The target was the YlxP-like protein from Natranaerobiales.

Target sequence: MEVGILEIDISIGGIRSLKEKRKILKSTITRLKNKFNLSVAEVGYHDKWQRATLGVAAVSTDKRYLDKILQKSIDMLEKEGHFELIDYQMYFW

Starting minibinder sequence: MESSSLSDQELQDMVANIFVKALVELRKMEKKGSSVSEEVEFLKKIVKEFRELFPKFEGSPELRKQAYEMLEFFEKMLKKFEEEEKQ

The predicted pose of the binder on its target:
């Protein structure tokens, strides 16, 4: 089994509370999980309403598949109107 | 034995959180050059945590399969680092 992780740092615009942040992130996390069968969690900036770091992970026998679906996750997040991508890193074991 | 059951969504969220957070921590340990012994101890904790979750997946065959694949990855990694620790 091969594993990949995407750590992605985002700025979240147009919100004024942690409650609004959680609502937007929950919706986004659900879409990623459903569309790509990914494991997704918030892993940084839990106490900041305009920032988040998301961890996006997958397990597969095919490293090319892992690279493909993690890259598609970035594309999906870039298209989300509430987000601005600050930085991301991908890693594979 | 638990007196209450978790929903499939709650179990899925638990598995995802454990998996993602374990990978993030492994990544941090690798970046800072943690010793093989530190990585072995961390992986032992993760493997134990996944094994303790398996009884909770009884109604969720797809989630059980995912969790098993994750556990298999961590067990393989643990075995590799245990071999390195002996060198």
């Amino acid at each position: 089994m091969e594993v990949g992780i995407l750590e992605i740092d985002i700025s979240i615009g147009g919100i004024r509370s942690l409650k609004e942040k959680r609502k937007i992130l929950k919706s986004t996390i659900t879409r990623l999980k459903n569309k790509f069968n990914l494991s997704v969690a918030e892993v940084g900036y839990h106490d900041k309403w305009q920032r988040a770091t998301l961890g996006v992970a997958a397990v597969s026998t095919d490293k090319r598949y892992l690279d493909k679906i993690l890259q598609k996750s970035i594309d999906m997040l870039e298209k989300e109107g509430h987000f601005e991508l600050i930085d991301y890193q991908m890693y594979f074991w | 034995m638990e007196s209450s059951s978790l929903s499939d969504q709650e179990l899925q969220d638990m598995v995802a959180n454990i998996f993602v957070k374990a990978l993030v921590e492994l990544r941090k340990m690798e970046k800072k050059g943690s010793s093989v012994s530190e990585e072995v101890e961390f992986l032992k904790k993760i493997v134990k945590e996944f094994r303790e979750l398996f009884p909770k997946f009884e109604g969720s065959p797809e989630l059980r399969k995912q969790a098993y694949e994750m556990l298999e990855f961590f067990e393989k990694m643990l075995k590799k680092f245990e071999e390195e620790e002996k060198q």

The structures and effects on binding described here were not measured; they are a prediction model's estimates, presumably reasonable ones.

The first trial made the binder mutations Q9E, R27K and E72M, which together were predicted to be harmless. In the binder's first helix, Arg27 had rested against the target's Tyr91. Lysine kept that contact, added a hydrogen bond to the target's Gln89 and formed a salt bridge, a pairing of opposite charges, with its Glu7. The binder's Glu9 only grazed the target's Lys26 and Thr30, while Met72, in the third helix, lost a faint contact with the target's Met1. The new bonds brought no net gain, and the starting design remained the running best.

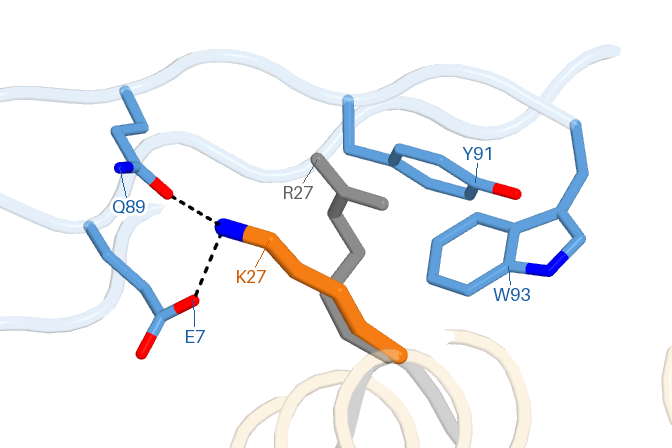
R27K beside the target's Glu7, Gln89, Tyr91 and Trp93, with the old side chain gray, the new one orange and target residues blue. Here and below, any dashes link polar atoms that lie close in one sampled model; the text goes by what most predictions agree on, which may be fewer bonds.

Trial 2 combined V24R, E30Y and F73A and gave a poorer predicted binder. The binder's Arg24 kept valine's contacts with the target's Glu7 and Val43, adding a salt bridge to the former and a hydrogen bond to the latter's backbone. Tyr30, however, lost glutamate's hydrogen bond to the target's Trp93, and Ala73 could not fill the space that phenylalanine had occupied against the target's Val3 and Trp93. These losses may have outweighed the new polar bonds.

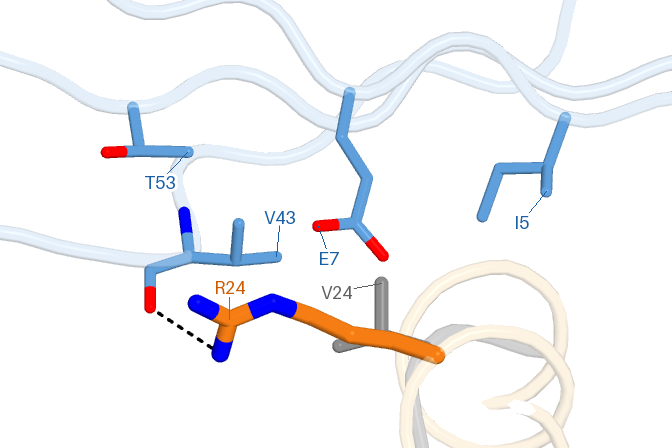
V24R near the target's Ile5, Glu7 and Val43.

With D13A, N17Y, E69D and F73W, trial 3 came out far behind in the prediction. No reliable binding arrangement emerged, so only the old contacts offered clues. Alanine could not reproduce the salt bridge from the binder's Asp13 to the target's Lys33, and aspartate shortened the binder's Glu69, which had lain against the target's Met1 and Val59. The larger rings at positions 17 and 73 may also have crowded the interface.

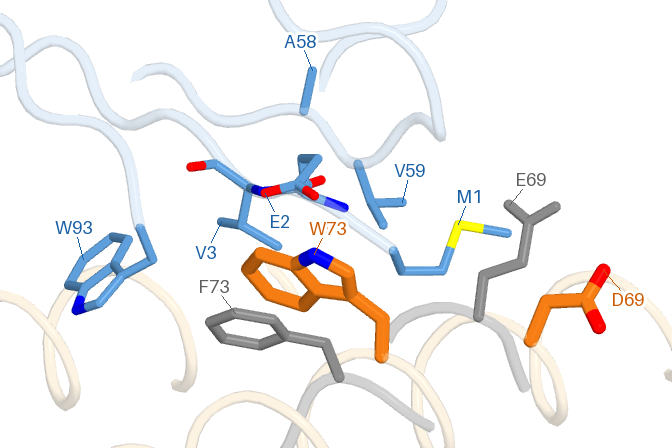
F73W and E69D, overlaid on the earlier pose, near the target's Met1, Val3, Val59 and Trp93.

Trial 4, comprising K31R, E72A, M77Q and E82Q, finished level in the prediction. At binder position 31, arginine traded lysine's hydrogen bond to the target's Gln89 for a salt bridge with its Glu7. In the third helix, polar Gln77 only brushed the target's Trp93, where methionine had packed, and Ala72 and Gln82 had no lasting target contact. The starting design stayed in place.

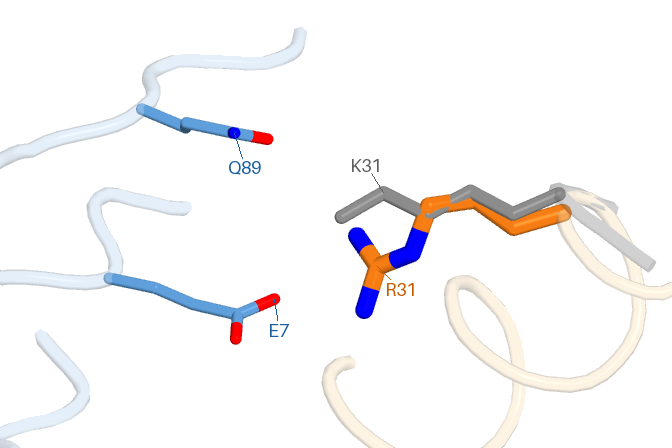
K31R with the target's Glu7 and Gln89.

The mutations of trial 5, A16G, L23M, K31E and E72P, were predicted to be harmful. Glycine removed the methyl group that the binder's Ala16 had set against the target's Ser39. Met23 retained leucine's contacts with the target's Ile5 and Trp93 but not Val3, and Glu31 lost the hydrogen bond to its Gln89. Glycine and proline also tend to destabilize helices, so the cost may have lain partly in the binder's own fold.

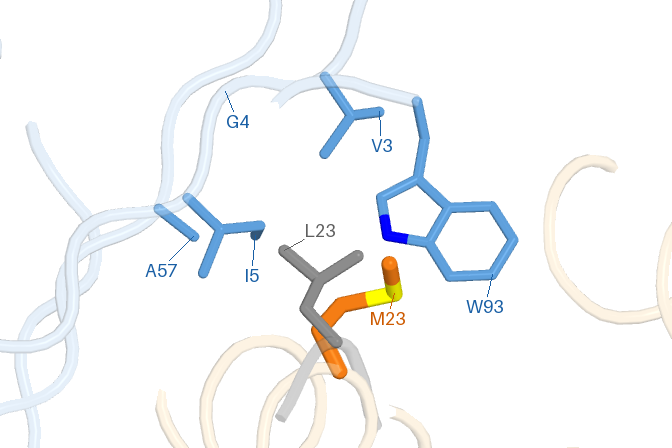
L23M among the target's Val3, Ile5 and Trp93.

Trial 6 introduced V20A, V24T and K31Q, and the result was a far poorer predicted binder, with no dependable placement on the target. The binder's Val20 had sat against the target's Ser39, Val40, Ala41 and Gly55, a stretch of β-sheet with small side chains. Alanine would cover less of it, while threonine at position 24 would bring a hydroxyl group toward the target's nonpolar Val43. Weaker hydrophobic packing was a plausible cause, though no single mutation could be blamed.

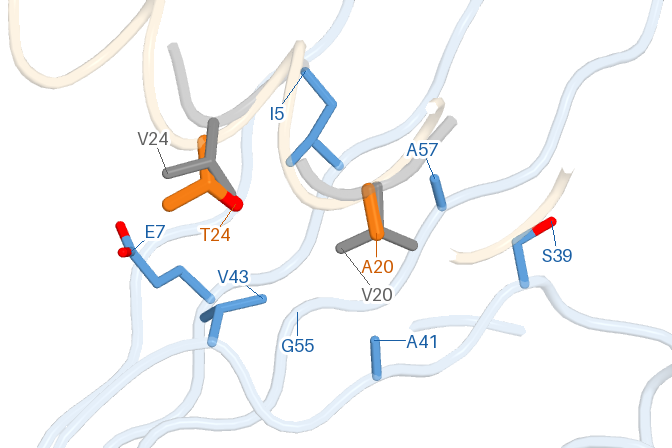
V20A and V24T facing the target's Ser39, Ala41, Val43 and Gly55.

V20H, L23I and E30M, tested in trial 7, were predicted to be very harmful. Again the binder could not be placed with confidence. Histidine put a larger, polar ring at position 20. Isoleucine branches closer to the backbone than leucine and may have fitted less well against the target's Val3, Ile5 and Trp93, while methionine could not be expected to replace the hydrogen bond made by the binder's Glu30.

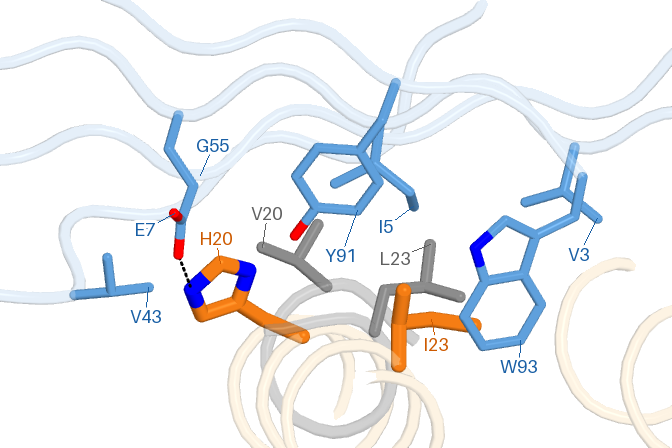
V20H and L23I near the target's Val3, Ile5, Gly55 and Trp93.

In trial 8, D13Y, A16W and F19V left the design far behind in the prediction. Its position on the target was uncertain. Tyrosine removed the charge that had paired with the target's Lys33, tryptophan added bulk where alanine had already met the target's Ser39, and valine took away the ring that had lain on its Val3, Ala57 and Ala58. Crowding at one position and a gap at another could both have contributed.

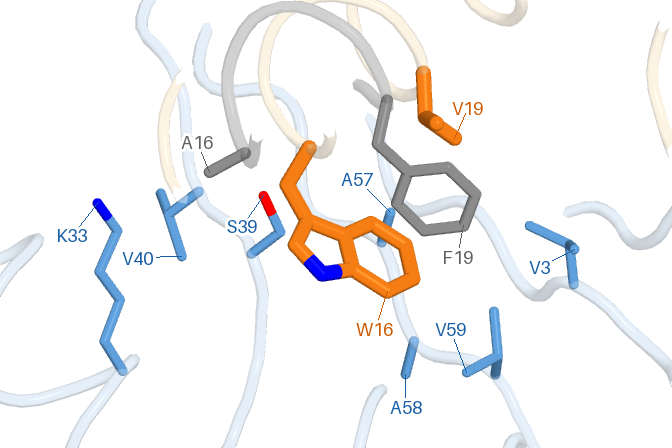
A16W and F19V near the target's Val3, Ser39 and Ala57.

Trial 9 brought together Q9E, Q12S and M70Q and produced a better predicted binder. Neither of the binder's original glutamines had held a lasting target contact. Now Glu9 formed a salt bridge with Lys26, and Ser12 a hydrogen bond with Lys33, both helical residues of the target. In the binder's third helix, Gln70 hydrogen-bonded to the target's Ser39, which methionine had only grazed. Hydrogen bonds to the target's Gln89 and Asn37 disappeared, but the new polar pairings apparently more than compensated. Q9E had formed no such bridge in the first trial, so its effect seemed to depend on context. All three mutations were carried into the new running best.

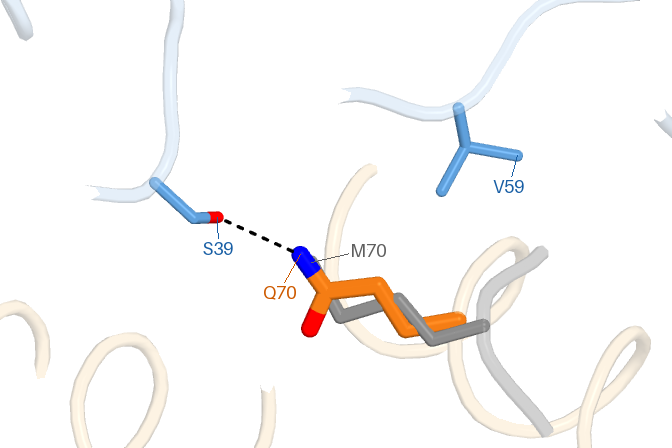
M70Q beside the target's Ser39 and Val59.

On that background, trial 10 added V24L, R27K, S60T and K86A, which were predicted to be harmless. The binder's Leu24 kept valine's contacts with the target's Glu7 and Val43 and also reached Ile5. Lys27 lay against the target's Tyr91 and Trp93, as arginine had, and positions 60 and 86 stayed clear of the interface. Meanwhile, the binder's Phe19 lost contact with the target's Ser39, and its Glu30 lost a hydrogen bond to the target's Tyr91. None of these mutations was kept from this trial.

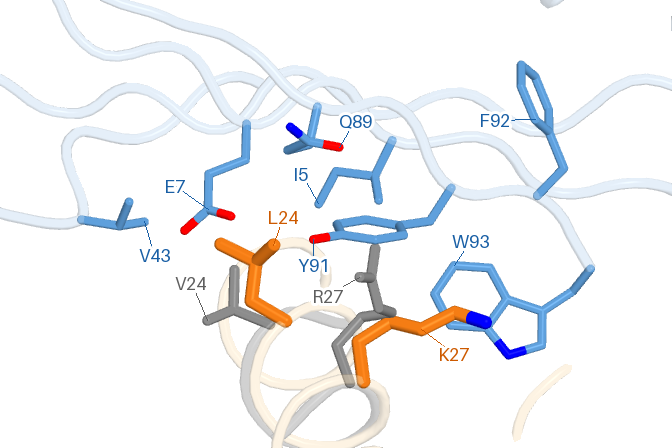
R27K and V24L near the target's Ile5, Val43, Tyr91 and Trp93.

Trial 11 joined V24L with E30I and F73M, a combination predicted to be strongly harmful. The binder shifted on the target. Its Leu24 still reached the target's Ile5 and Val43, but Ile30 lost the hydrogen bond to the target's Tyr91, and Met73 met the target's Val59 instead of Val3 and Trp93. The binder's Ser12, Ala16 and Phe19 also lost contacts. Since leucine had just been tolerated, the mutations at 30 and 73 were the likelier causes.

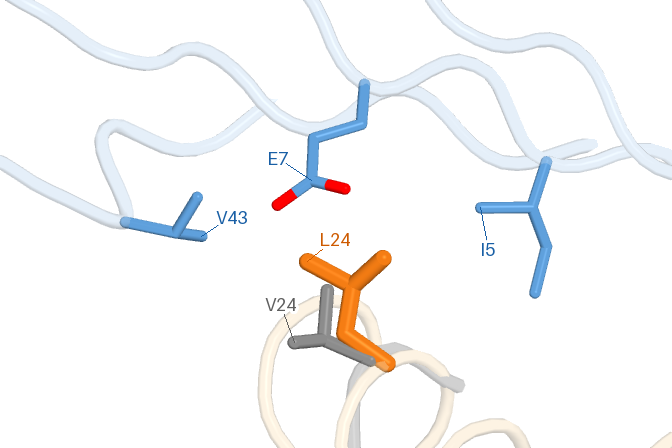
V24L with the target's Ile5, Glu7 and Val43.

The variant in trial 12 carried V24L, R27K, G59F and E72M, and it came out ahead in the prediction. The binder's Leu24 again extended its packing to the target's Ile5, and Lys27 stayed against the target's Tyr91 and Trp93. The binder's unchanged Lys31 now both packed against Tyr91 and hydrogen-bonded to it, while Glu30 lost its bond to that residue. Neither Phe59, in a binder loop, nor Met72 touched the target consistently. Because V24L and R27K had brought no gain in trial 10, the contacts did not fully explain the improvement. This design, with all four mutations, became the running best.

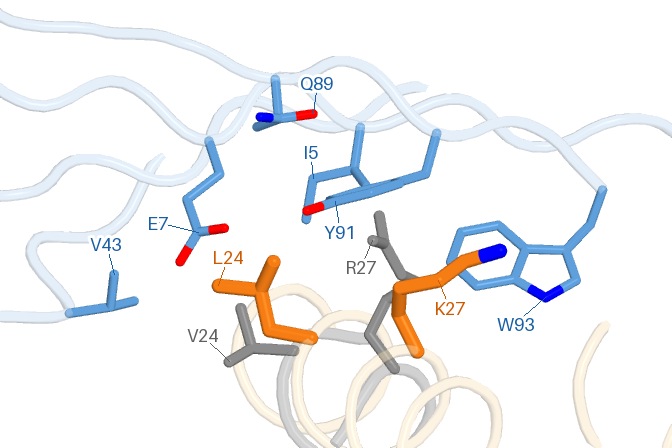
V24L and R27K facing the target's Ile5, Glu7, Val43, Tyr91 and Trp93.

Trial 13 applied N17D, L24G, L26I and E30A and yielded a much poorer predicted binder, without a trustworthy pose. Glycine stripped away the side chain that had covered the target's Ile5, Glu7 and Val43, and alanine could not maintain the hydrogen bond from the binder's Glu30 to the target's Trp93. The binder's Asn17 and Leu26 had made only light contacts, so their replacement probably mattered less.

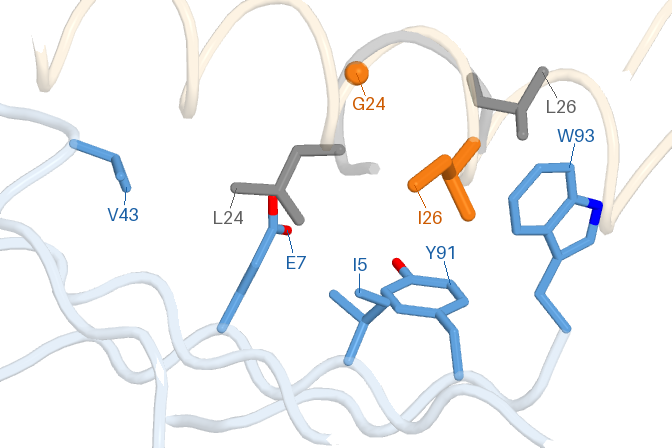
L24G and L26I near the target's Ile5, Val43 and Trp93.

For V20M, E30D and K76R in trial 14, the prediction put the design far behind. The binder's longer Met20 left the target's Ser39 and Ala41 and lay against Gly55, Val56 and Ala57, while neighboring Leu24 lost the target's Ile5. Asp30 kept glutamate's charge but not its hydrogen bond to the target's Trp93, perhaps for lack of reach. Closer contact between the binder's Arg76 and the target's Met1 did not make up the difference. Similar chemistry in a different shape appeared insufficient here.

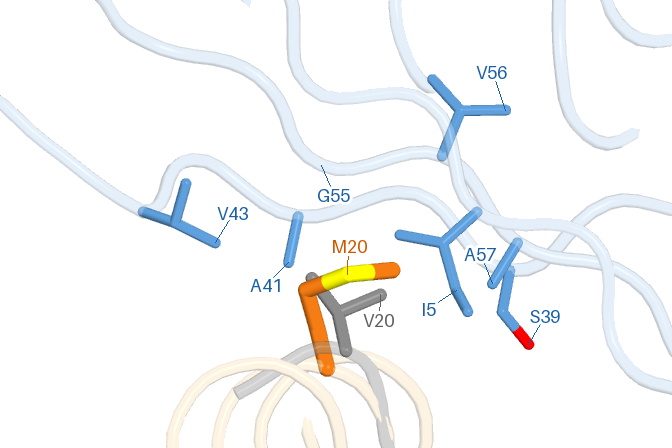
V20M near the target's Ser39, Ala41, Gly55, Val56 and Ala57.

Trial 15 tested S12Y, D13Q, K27M and Q66L, together predicted to be very harmful. No convincing complex was obtained. The binder's Ser12 had hydrogen-bonded to the target's Lys33, and Asp13 had formed salt bridges with its Lys26 and Lys33; bulky tyrosine and neutral glutamine probably disrupted this network. Leu66 could not offer glutamine's hydrogen bond to the backbone of the target's Asn37, and Met27 removed the charge beside the target's Tyr91 and Trp93.

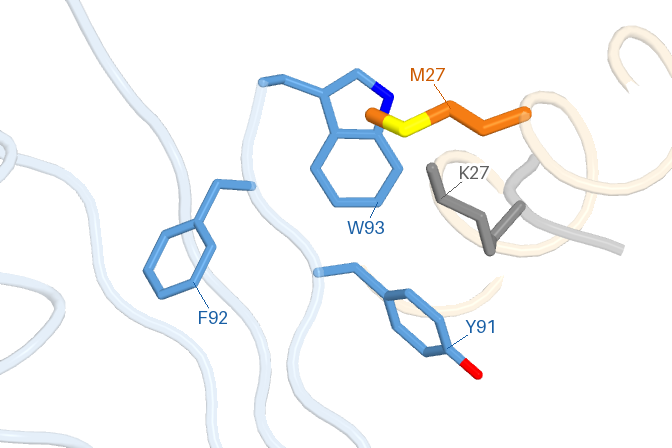
K27M, overlaid on the earlier pose, beside the target's Tyr91 and Trp93.

I18L, M29L and R51E made trial 16 neither a better nor a poorer predicted binder. These positions in the binder's first and second helices had no persistent target contact before or after, which probably explained why even a charge reversal was tolerated. The running best was unchanged.

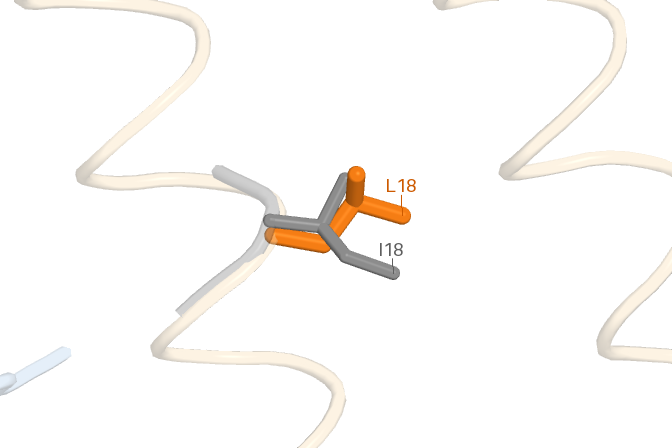
I18L, with no target residue near enough to be drawn.

In trial 17, L26M, K31E and R51H were predicted to be harmless. The binder's Met26 packed against the target's Trp93, which leucine had only brushed, although the binder's Met77 lost that contact. Glu31 gave up lysine's interactions with the target's Tyr91, and His51 remained off the interface. The even result suggested that K31E alone was unlikely to account for the decline in trial 5.

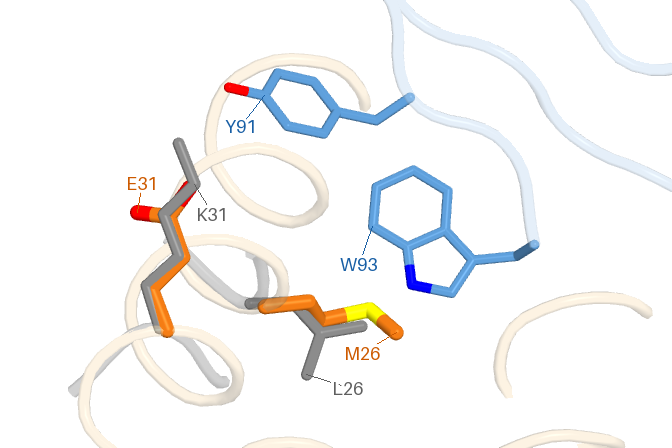
K31E and L26M beside the target's Tyr91 and Trp93.

Trial 18, with N17F, K21N and K31F, drew level in the prediction and was not adopted. The binder's Phe17 settled against the target's Ala41, which asparagine had scarcely reached, while the shorter Asn21 loosened its contact with the target's Val43. Phe31 preserved the packing on the target's Tyr91 without the hydrogen bond. Small gains and losses may have canceled.

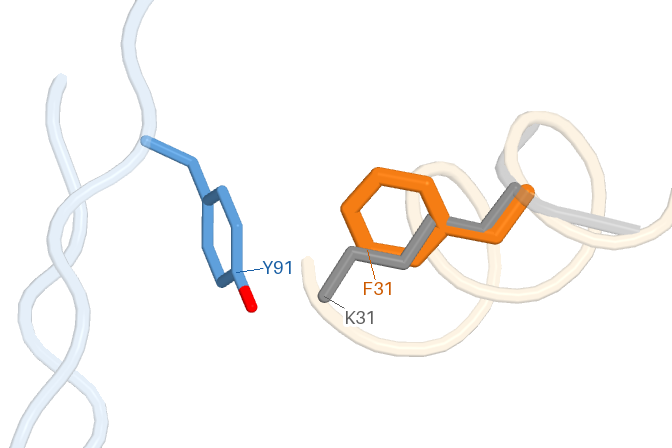
K31F next to the target's Tyr91.

Trial 19 combined E9T, F19L and L24V and gave a far poorer predicted binder. The binder's Thr9 lost the salt bridge to the target's Lys26. Where phenylalanine had spanned the target's Val3, Ser39, Ala57 and Val59, Leu19 reached only Ala57, and Val24 retained only the target's Val43. Valine had served at position 24 in earlier designs, which pointed toward the lost ring or charge as the main cost.

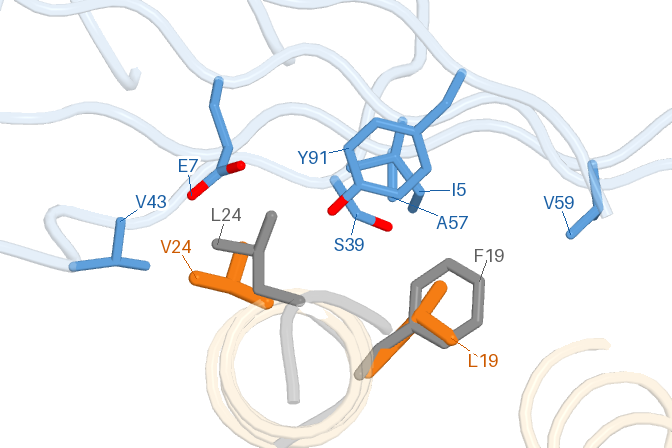
F19L and L24V near the target's Val3, Ile5, Val43, Ala57 and Val59.

The best design overall was that of trial 12. It carried Q9E, Q12S, V24L, R27K, G59F, M70Q and E72M, and was a better predicted binder than the start, with a confidently modeled interface.

Final sequence: MESSSLSDEELSDMVANIFVKALLELKKMEKKGSSVSEEVEFLKKIVKEFRELFPKFEFSPELRKQAYEQLMFFEKMLKKFEEEEKQ

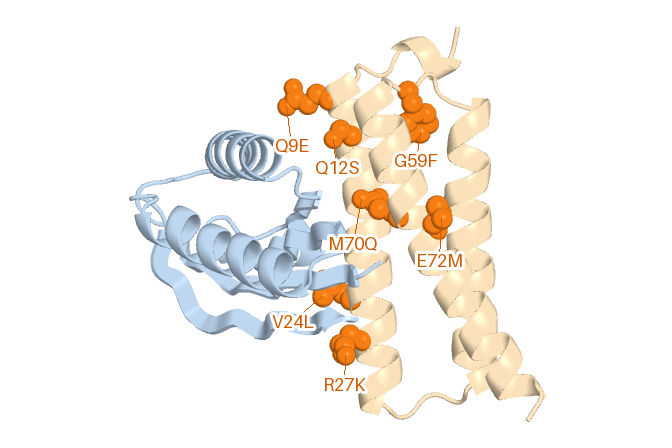
The final complex, with the target pale blue, the binder pale orange and side chains that differ from the start as orange spheres.

The predictions favored a binder whose first helix laid well-fitted nonpolar side chains across the target's β-sheet. These were a small alanine at 16 against the target's Ser39, phenylalanine at 19 over Val3, Ala57 and Val59, a compact valine at 20 over Ala41 and Gly55, leucine at 23 against Val3, Ile5 and Trp93, and leucine or valine at 24 beside Val43. From the third helix, the binder's Phe73 completed the packing on the target's Val3 and Trp93.

Around this core, the predictions favored polar partners: the binder's Glu9, Ser12 and Asp13 for the target's Lys26 and Lys33, Glu30 for its Trp93, and Gln70 for its Ser39. Lysine or arginine suited binder position 27 beside the target's Tyr91, and position 31 accepted varied side chains. Because mutations always came in groups, these preferences remained inferences. The changes to avoid, according to the predictions, were replacing Phe19 or Phe73, resizing Ala16 or Val20, removing the charge of Asp13, substituting Glu30, and putting glycine or proline into the binder's helices.